The target is the ribosomal silencing factor RsfS from Ichthyocystis, or possibly one domain of it. The binding site spans strands, helices and loops, and mixes aromatic and aliphatic side chains with acidic ones. The binder is a nanobody, numbered sequentially along its chain rather than by an antibody scheme. All structures and binding effects here are model predictions, and experiments might show something different.

Target sequence: MDDLLHQLIINTLETHKAQDVVFLDTSSFSTIFDSMIVASVGNPRHVQALGRYLVEALRKDKYQIVGVEGEGDGNWILIDAGVTIIHIMLTEVREYYAIEELWNKSPGSSRK

Starting nanobody: EVQLVESGGGLVQAGGSLRLSCVASGIDDKYQILAWYRQPPGNERDWVATILMSVPFYADSVKGRFTVSRDNAKNTLYLQMNSLEPEDTATYYCWDYRADIWGQGTLVTVSS

Computed backbone of the complex, before any changes:
Amino acid sequence: MDDLLHQLIINTLETHKAQDVVFLDTSSFSTIFDSMIVASVGNPRHVQALGRYLVEALRKDKYQIVGVEGEGDGNWILIDAGVTIIHIMLTEVREYYAIEELWNKSPGSSRK
Amino acid sequence: EVQLVESGGGLVQAGGSLRLSCVASGIDDKYQILAWYRQPPGNERDWVATILMSVPFYADSVKGRFTVSRDNAKNTLYLQMNSLEPEDTATYYCWDYRADIWGQGTLVTVSS
């Protein structure tokens, strides 16, 4: 079902030179979204440009965009596409926050 | 050092409302990832809500009844709980993802 959306997102990110694109299945957390996609790039202008390209691609294919956050900083853009959350981050910001581990740090995740 | 202090818990009748607060000290970071968890009596901690930047995420069990929000100027996370049910009875905890620190909890009891 979501394969077309995920493919559009991943292809757009890769076409515009994002690095280390990672897909995370988040459906096991009883959440309102099913997945997260995380990508990194090397400079703030590239973060901002990639955010714009992805928003344009989602709109062109008529996907919902619930919200966009962080556009002005060039450090970390979050795009809420409803069932999928996309994170575009500077490489060093991604390493520092390590959000790919976010759902693994819920109760019962510490050192088990 | 990061410290989290929850408040606002108490006894409330079913159908009522409460607003919980979590004051975070030691961090001034707009990317601070904060969450609410709850532990019903005799049960494990369950995820309730997370705020990432200004984007809220909710467990299905509280969606539409609870609202998480954040006042960055006060470093305070809020949980507005409406239409409370006896099953919402729990100790509510605030959690900082990066610091991996929990508050002491605030007890909410919902009576029928």
């Amino acid at each position: 079902m979501d394969d077309l959306l995920h493919q559009l997102i991943i292809n757009t990110l890769e076409t515009h030179k994002a690095q280390d694109v990672v897909f995370l299945d988040t459906s096991s957390f009883s959440t309102i979204f099913d997945s997260m996609i995380v990508a990194s790039v090397g400079n703030p202008r590239h973060v901002q440009a990639l955010g714009r390209y992805l928003v344009e691609a989602l709109r062109k294919d008529k996907y919902q965009i619930v919200g966009v956050e962080g556009e002005g900083d060039g450090n970390w853009i979050l795009i809420d596409a409803g069932v999928t959350i996309i994170h575009i981050m500077l490489t060093e910001v991604r390493e520092y926050y390590a959000i790919e581990e976010l759902w693994n740090k819920s109760p019962g995740s510490s050192r088990k | 050092e990061v410290q989290l202090v929850e408040s606002g818990g108490g006894l409330v009748q079913a159908g009522g409302s409460l607003r919980l607060s979590c004051v975070a000290s030691g961090i001034d970071d707009k990317y601070q990832i904060l969450a609410w968890y709850r532990q019903p009596p005799g049960n494990e901690r369950d995820w309730v809500a997370t705020i990432l930047m200004s984007v809220p995420f909710y467990a299905d069990s509280v969606k539409g009844r609870f609202t998480v929000s954040r006042d960055n100027a006060k470093n305070t996370l809020y949980l507005q709980m409406n239409s409370l049910e006896p099953e919402d009875t729990a100790t509510y905890y605030c959690w900082d993802y990066r610091a991996d620190i929990w508050g002491q909890g605030t007890l909410v009891t919902v009576s029928s």

Each step makes replacements in the nanobody and is compared with the parent sequence, the best design up to that point.

## Step 1

Y31W, L52K, F57L and Y97R are made together. Binder Y31 hydrogen-bonds to target D73, L52 and F57 rest on hydrophobic surface, and binder Y97 hydrogen-bonds to the target backbone beside L102. Predicted binding is greatly reduced. No reliable pose emerges, so the loss cannot be traced to one replacement.

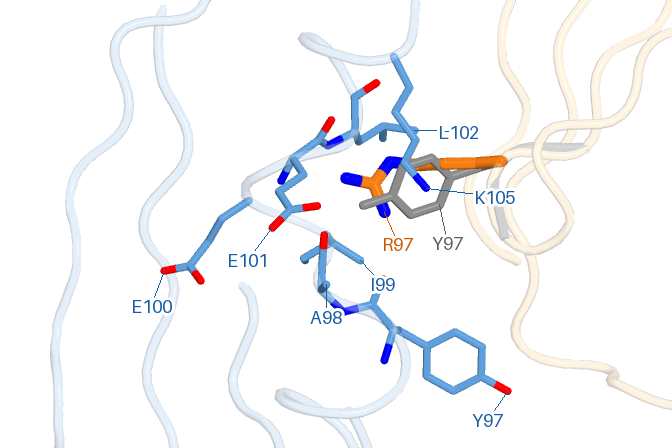
Y97R, overlaid on the parent pose near target A98 and L102, with the old side chain gray, the new one orange and target residues blue. These views use one predicted model apiece and draw its polar contacts as dashes; the text counts only contacts that most of the models share.

## Step 2

The replacements are D29Q, M53R and R98Q. Binder D29 hydrogen-bonds to target Y97, M53 lies against target E69, W76 and L78, and R98 bonds to the backbone of target Y96. Predicted binding is improved, and all three carry forward.

R53 keeps the packing on target W76 and L78 while adding a salt bridge to E69 and a hydrogen bond to the W76 backbone. Arginine's long stem and charged tip suit a hydrophobic patch with an acidic edge, making it a plausible, though not isolated, source of the gain. Binder Q98 keeps the backbone bond, and Q29 only grazes the target.

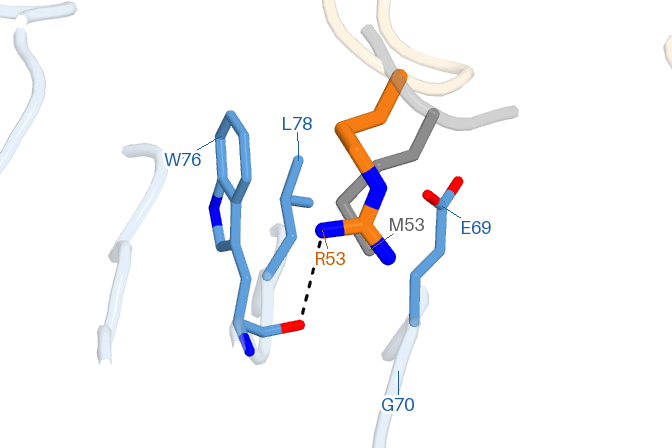
M53R beside target E69, W76 and L78.

## Step 3

Q29D and Q98R restore starting residues, alongside Y97H. Binder Q29 is barely in contact, while Q98 and Y97 bond to the backbone of target Y96 and A98, respectively. Predicted binding is essentially unchanged, and the parent sequence stays. H97 still touches target L102 and finds a backbone bond at target Y97, suggesting that another polar ring can serve here.

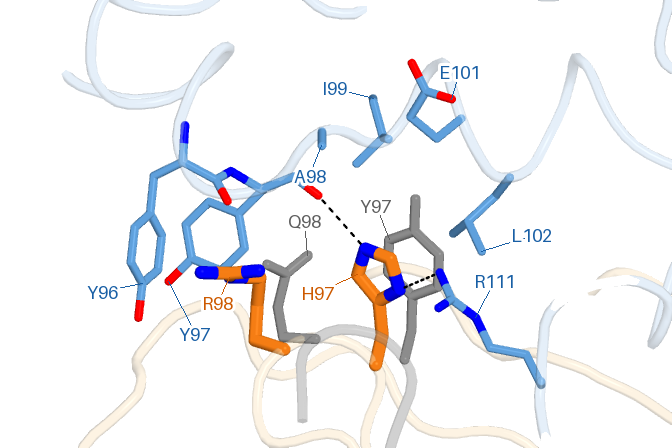
Y97H and Q98R near target Y96, Y97 and L102.

## Step 4

This step combines Q29F, Y31T and L52Q. Binder Q29 is peripheral, Y31 bonds to target D73 and packs against N75, W76 and Y97, and L52 touches target W76 and H87. The result is greatly reduced predicted binding, with no dependable pose. Shortening Y31 and making L52 polar may both weaken the packing around target W76.

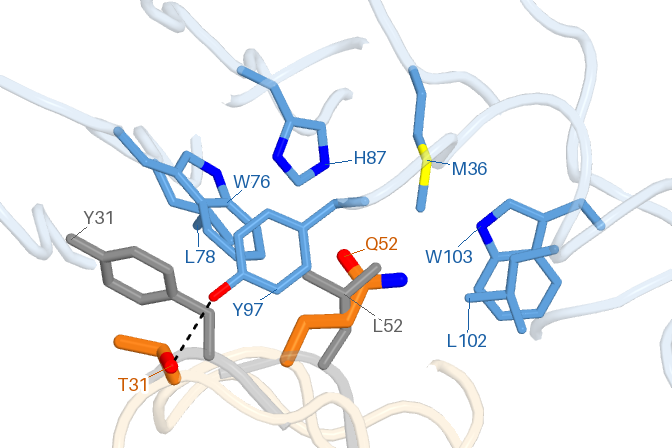
L52Q and Y31T near target W76, H87 and Y97.

## Step 5

Y97L alone replaces the binder tyrosine that bonds to the backbone of target A98 and lies against L102 and K105. Predicted binding is sharply reduced. Leucine keeps the packing partners but cannot make the hydrogen bond, and binder K30 loses its backbone bond to target Y97. Hydrophobic contact alone appears insufficient here.

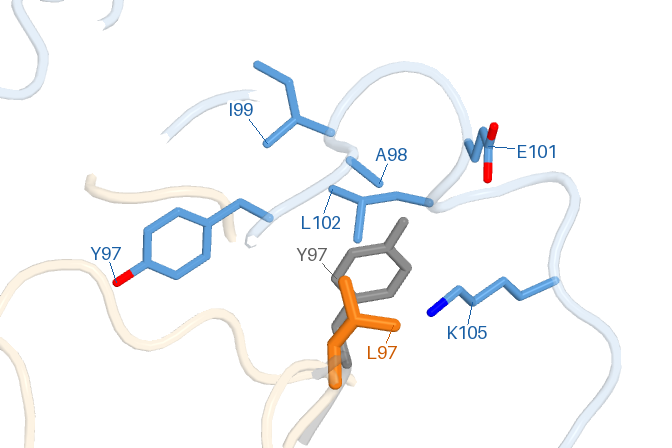
Y97L beside target A98, L102 and K105.

## Step 6

F57A removes a binder ring that rests on target F33 and W103. Predicted binding is about unchanged, so the parent sequence is kept. Alanine still touches target W103, and the lost F33 contact seems to matter little in this design.

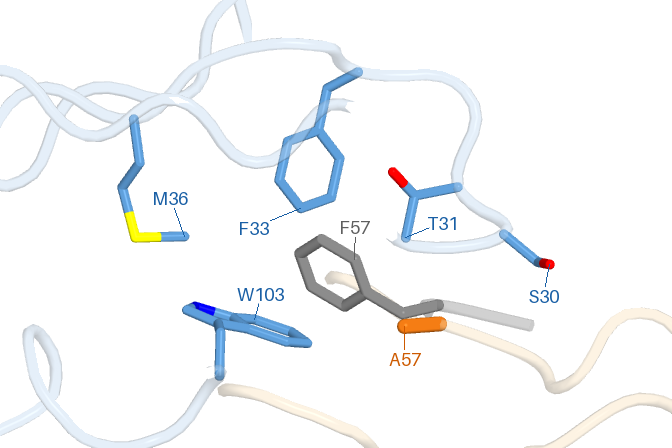
F57A near target F33 and W103.

## Step 7

Q29L replaces a binder glutamine that only brushes target Y96 and Y97. Predicted binding is reduced. Leucine finds no stable contact, and nearby binder K30 and Y31 lose interactions with target Y97 and N75, respectively. The effect may be indirect, through the shape of CDR1.

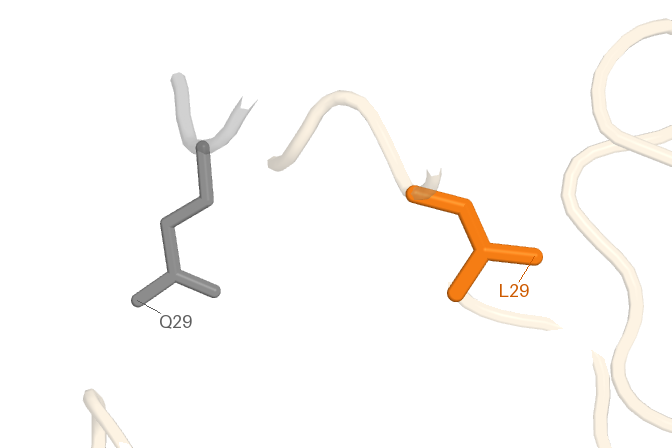
Q29L, with the old binder overlaid on the new pose and no target residue close enough to draw.

## Step 8

Y31H, Y97L, Q98L and D100P are combined. Binder Y31 bonds to target D73, binder Y97 and Q98 bond to target backbone, and D100 skims target P107 and G108. Predicted binding is greatly reduced, and the pose is uncertain. Y97L is costly alone and could account for this, leaving the other replacements hard to judge.

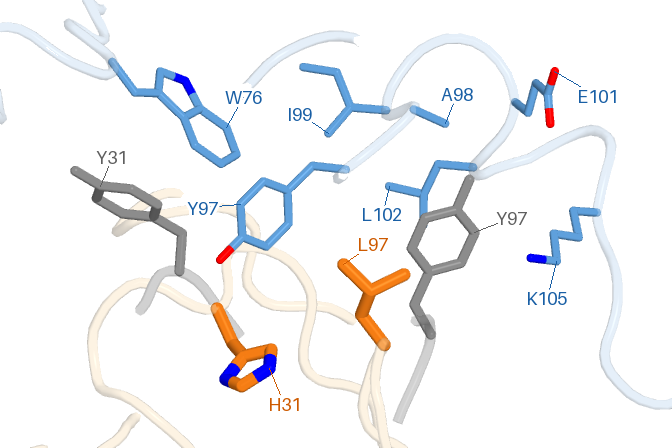
Y97L and Y31H, overlaid on the parent pose near target W76, Y97 and L102.

## Step 9

Next come Y31R, L52Q, P56F and Q98L. Binder Y31 and L52 both contact target W76, P56 grazes target I32 and F33, and Q98 bonds to the target Y96 backbone. This set greatly reduces predicted binding and gives no trustworthy pose. As in step 4, positions 31 and 52 change together, so their effects cannot be separated.

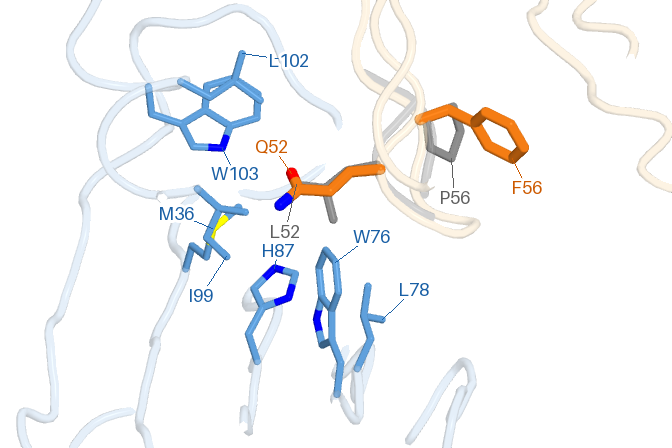
L52Q and P56F with target W76, L78 and W103.

## Step 10

The replacements are Y31M, S54Y and W95I. Binder Y31 and S54 hydrogen-bond to target D73 and E69, respectively, and W95 rests on target P107. Predicted binding is much reduced. M31 retains only target W76, Y54 packs against target E69 and L78 without the hydrogen bond, and I95 loses steady contact. Giving up bonds to both acidic residues probably contributes.

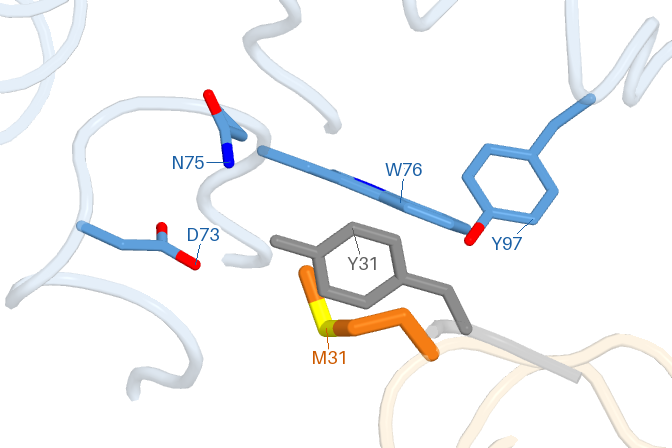
Y31M beside target D73, W76 and Y97.

## Step 11

W95L, Y97R and Q98R all alter CDR3. Binder W95 touches target P107, while binder Y97 and Q98 bond to target backbone. Predicted binding is strongly reduced. L95 no longer holds a contact, and R97 touches target L102 without a backbone bond. R98 is tolerated in step 3, so the other two replacements are likelier causes.

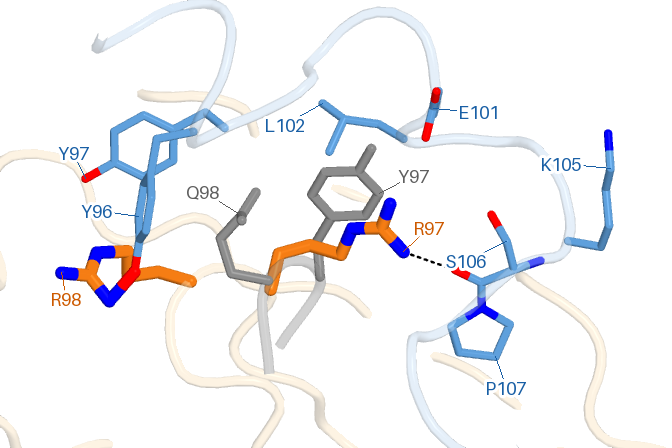
Y97R and Q98R near target Y96, L102 and K105.

## Step 12

L52T shortens the binder leucine lying against target W76 and H87. This leaves predicted binding reduced. Threonine loses both contacts and barely reaches target L102, suggesting that the position needs a longer nonpolar side chain.

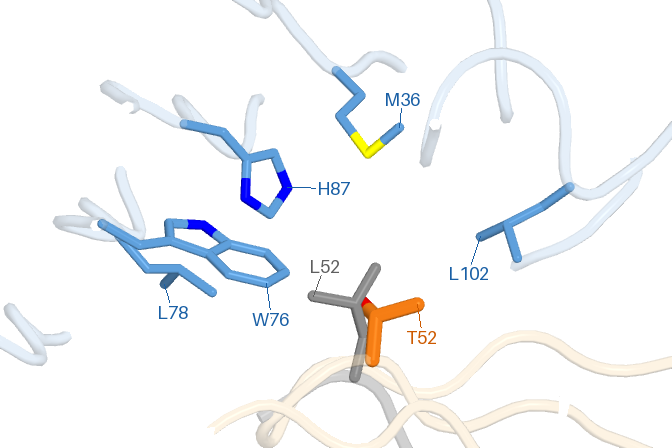
L52T near target W76, H87 and L102.

## Step 13

P56T replaces a CDR2 proline that only brushes target I32 and F33. Predicted binding is improved, and T56 joins the parent sequence.

Threonine itself merely grazes target F29, S30 and F33, so its contacts do not explain the gain. Binder K30 regains a salt bridge to target D73, but that also appears in variants that fare no better than their parent. Removing proline's backbone constraint may let CDR2 settle more favorably.

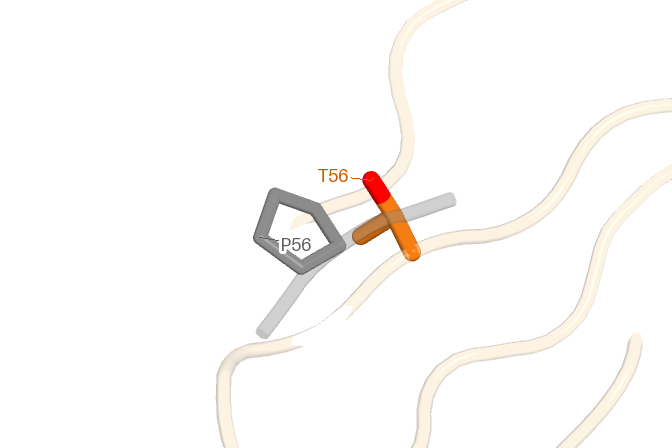
P56T, with no target residue close enough to draw.

## Step 14

L52T, S54F, Y97W and D100Q are tested together. Binder L52 packs against target W76 and I99, S54 bonds to target E69, and binder Y97 and D100 bond to the backbone of target A98 and G108, respectively. Predicted binding is greatly reduced, with no convincing pose. L52T is unfavorable alone, and the bulkier rings may add to the cost.

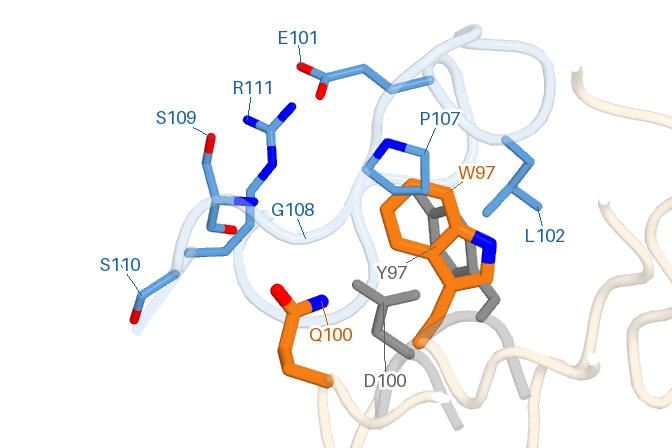
Y97W and D100Q near target L102, P107 and G108.

## Step 15

This step makes D28T, F57Y, Y58D and A99E. Binder D28 and A99 have no steady contact, F57 lies among target T26, F29, F33, M36 and W103, and Y58 pairs backbone to backbone with target F29. Predicted binding is improved, and all four enter the parent sequence.

Y57 packs against target F29, S30 and W103, and D58 keeps the backbone pairing. T28 remains out of contact, and E99 just brushes target Y96. These contacts offer no clear explanation, and no single replacement can be credited.

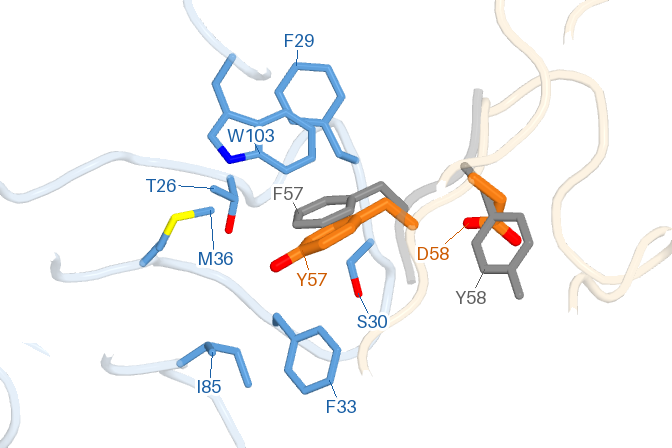
F57Y and Y58D beside target F29, S30 and W103.

## Step 16

The set is R53T, D58E and D100M. Binder R53 forms the salt bridge with target E69, D58 pairs with the target F29 backbone, and D100 skims target S110 and R111. Predicted binding is reduced by a wide margin, and the pose is unresolved. A likely contributor is threonine's lack of arginine's reach and charge.

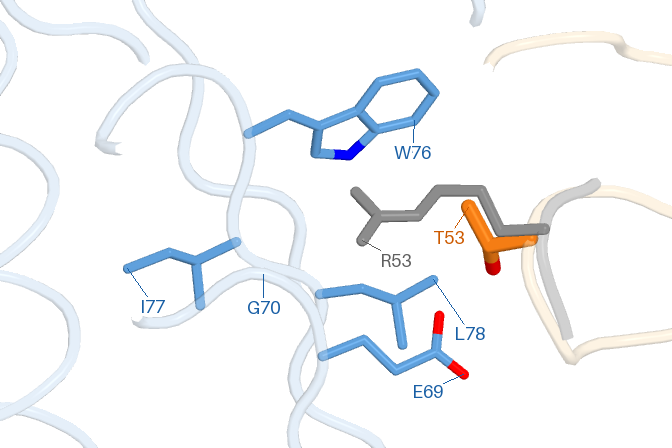
R53T, overlaid on the parent pose near target E69, W76 and L78.

## Step 17

Y31R, Y57R, D58I and D100R are combined. Binder Y31 contacts target D73, W76 and Y97, binder Y57 and D58 meet target F29, and D100 is peripheral. Predicted binding is greatly reduced.

The pose shifts, leaving R31 and I58 without steady contacts. R57 gains a salt bridge to target D80, but R100 sits near the like charge of target K105. The new charge pair apparently cannot offset the lost anchors.

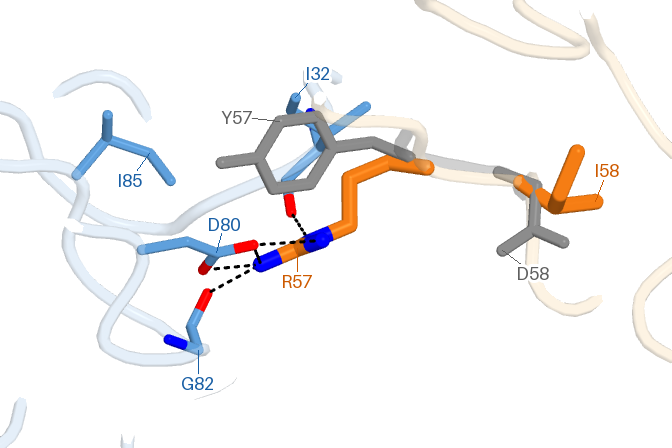
Y57R and D58I near target I32, D80 and G82, with the old binder overlaid on the new pose.

## Step 18

The replacements are R53L, Y57F and Q98K. Binder R53 bonds to target E69 and W76, Y57 rests on target F29, S30 and W103, and Q98 bonds to the target Y96 backbone. Predicted binding is heavily reduced. F57 still packs and K98 keeps the backbone bond, whereas L53 touches target W76 and L78 without any polar bond. That loss is the likeliest cause.

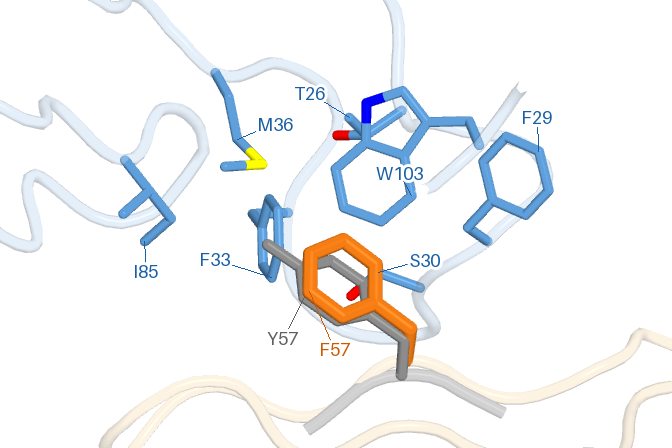
Y57F among target F29, F33, M36 and W103.

## Step 19

R53S, S54R and Y57P all alter CDR2. Binder R53 and S54 both engage target E69, and Y57 lies against target F29, S30 and W103. Predicted binding is again greatly reduced.

S53 hydrogen-bonds to target E69, and R54 forms salt bridges with E69 and D80, but position 53 no longer packs against target W76 and L78. P57 touches target F33 and W103, while binder D58 loses its backbone pairing. Charge pairing alone seems insufficient, and proline may distort the loop.

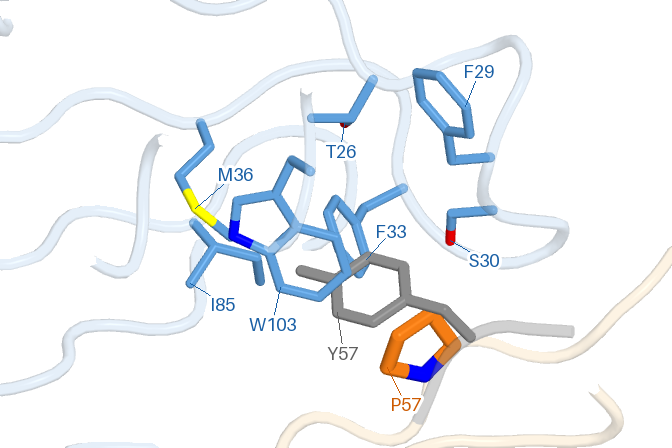
Y57P near target F29, F33 and W103.

## What the predictions favor

The best design comes from step 15 and carries D28T, D29Q, M53R, P56T, F57Y, Y58D, R98Q and A99E. Its predicted binding is greatly improved over the start, and its interface is modelled with confidence.

Final nanobody: EVQLVESGGGLVQAGGSLRLSCVASGITQKYQILAWYRQPPGNERDWVATILRSVTYDADSVKGRFTVSRDNAKNTLYLQMNSLEPEDTATYYCWDYQEDIWGQGTLVTVSS

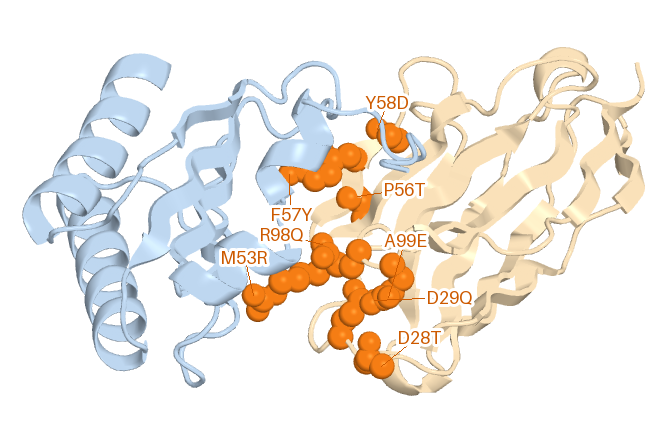
The final complex, with the target pale blue, the binder pale orange and side chains that differ from the start as orange spheres.

The predictions favor covering target W76 and L78 while satisfying the neighboring acids. In the binder, that means leucine at 52, arginine at 53 to combine packing with a salt bridge to target E69, and serine at 54 to bond to the same acid. Binder K30 and Y31 engage target D73 and Y97. Binder position 97 favors a polar ring that reaches the target backbone beside L102, with W95 on target P107 and Q98 bonding to target Y96. Threonine is preferred to proline at binder 56, position 57 tolerates some variation, and the backbone at 58 pairs with target F29.

The clearest things to avoid are leucine at binder 97 or 29 and threonine at 52. Every variant replacing binder Y31, R53, S54 or W95 also has much weaker predicted binding, although each includes other replacements. Overall, the predictions favor side chains that supply packing and polar bonds together at the core of this site.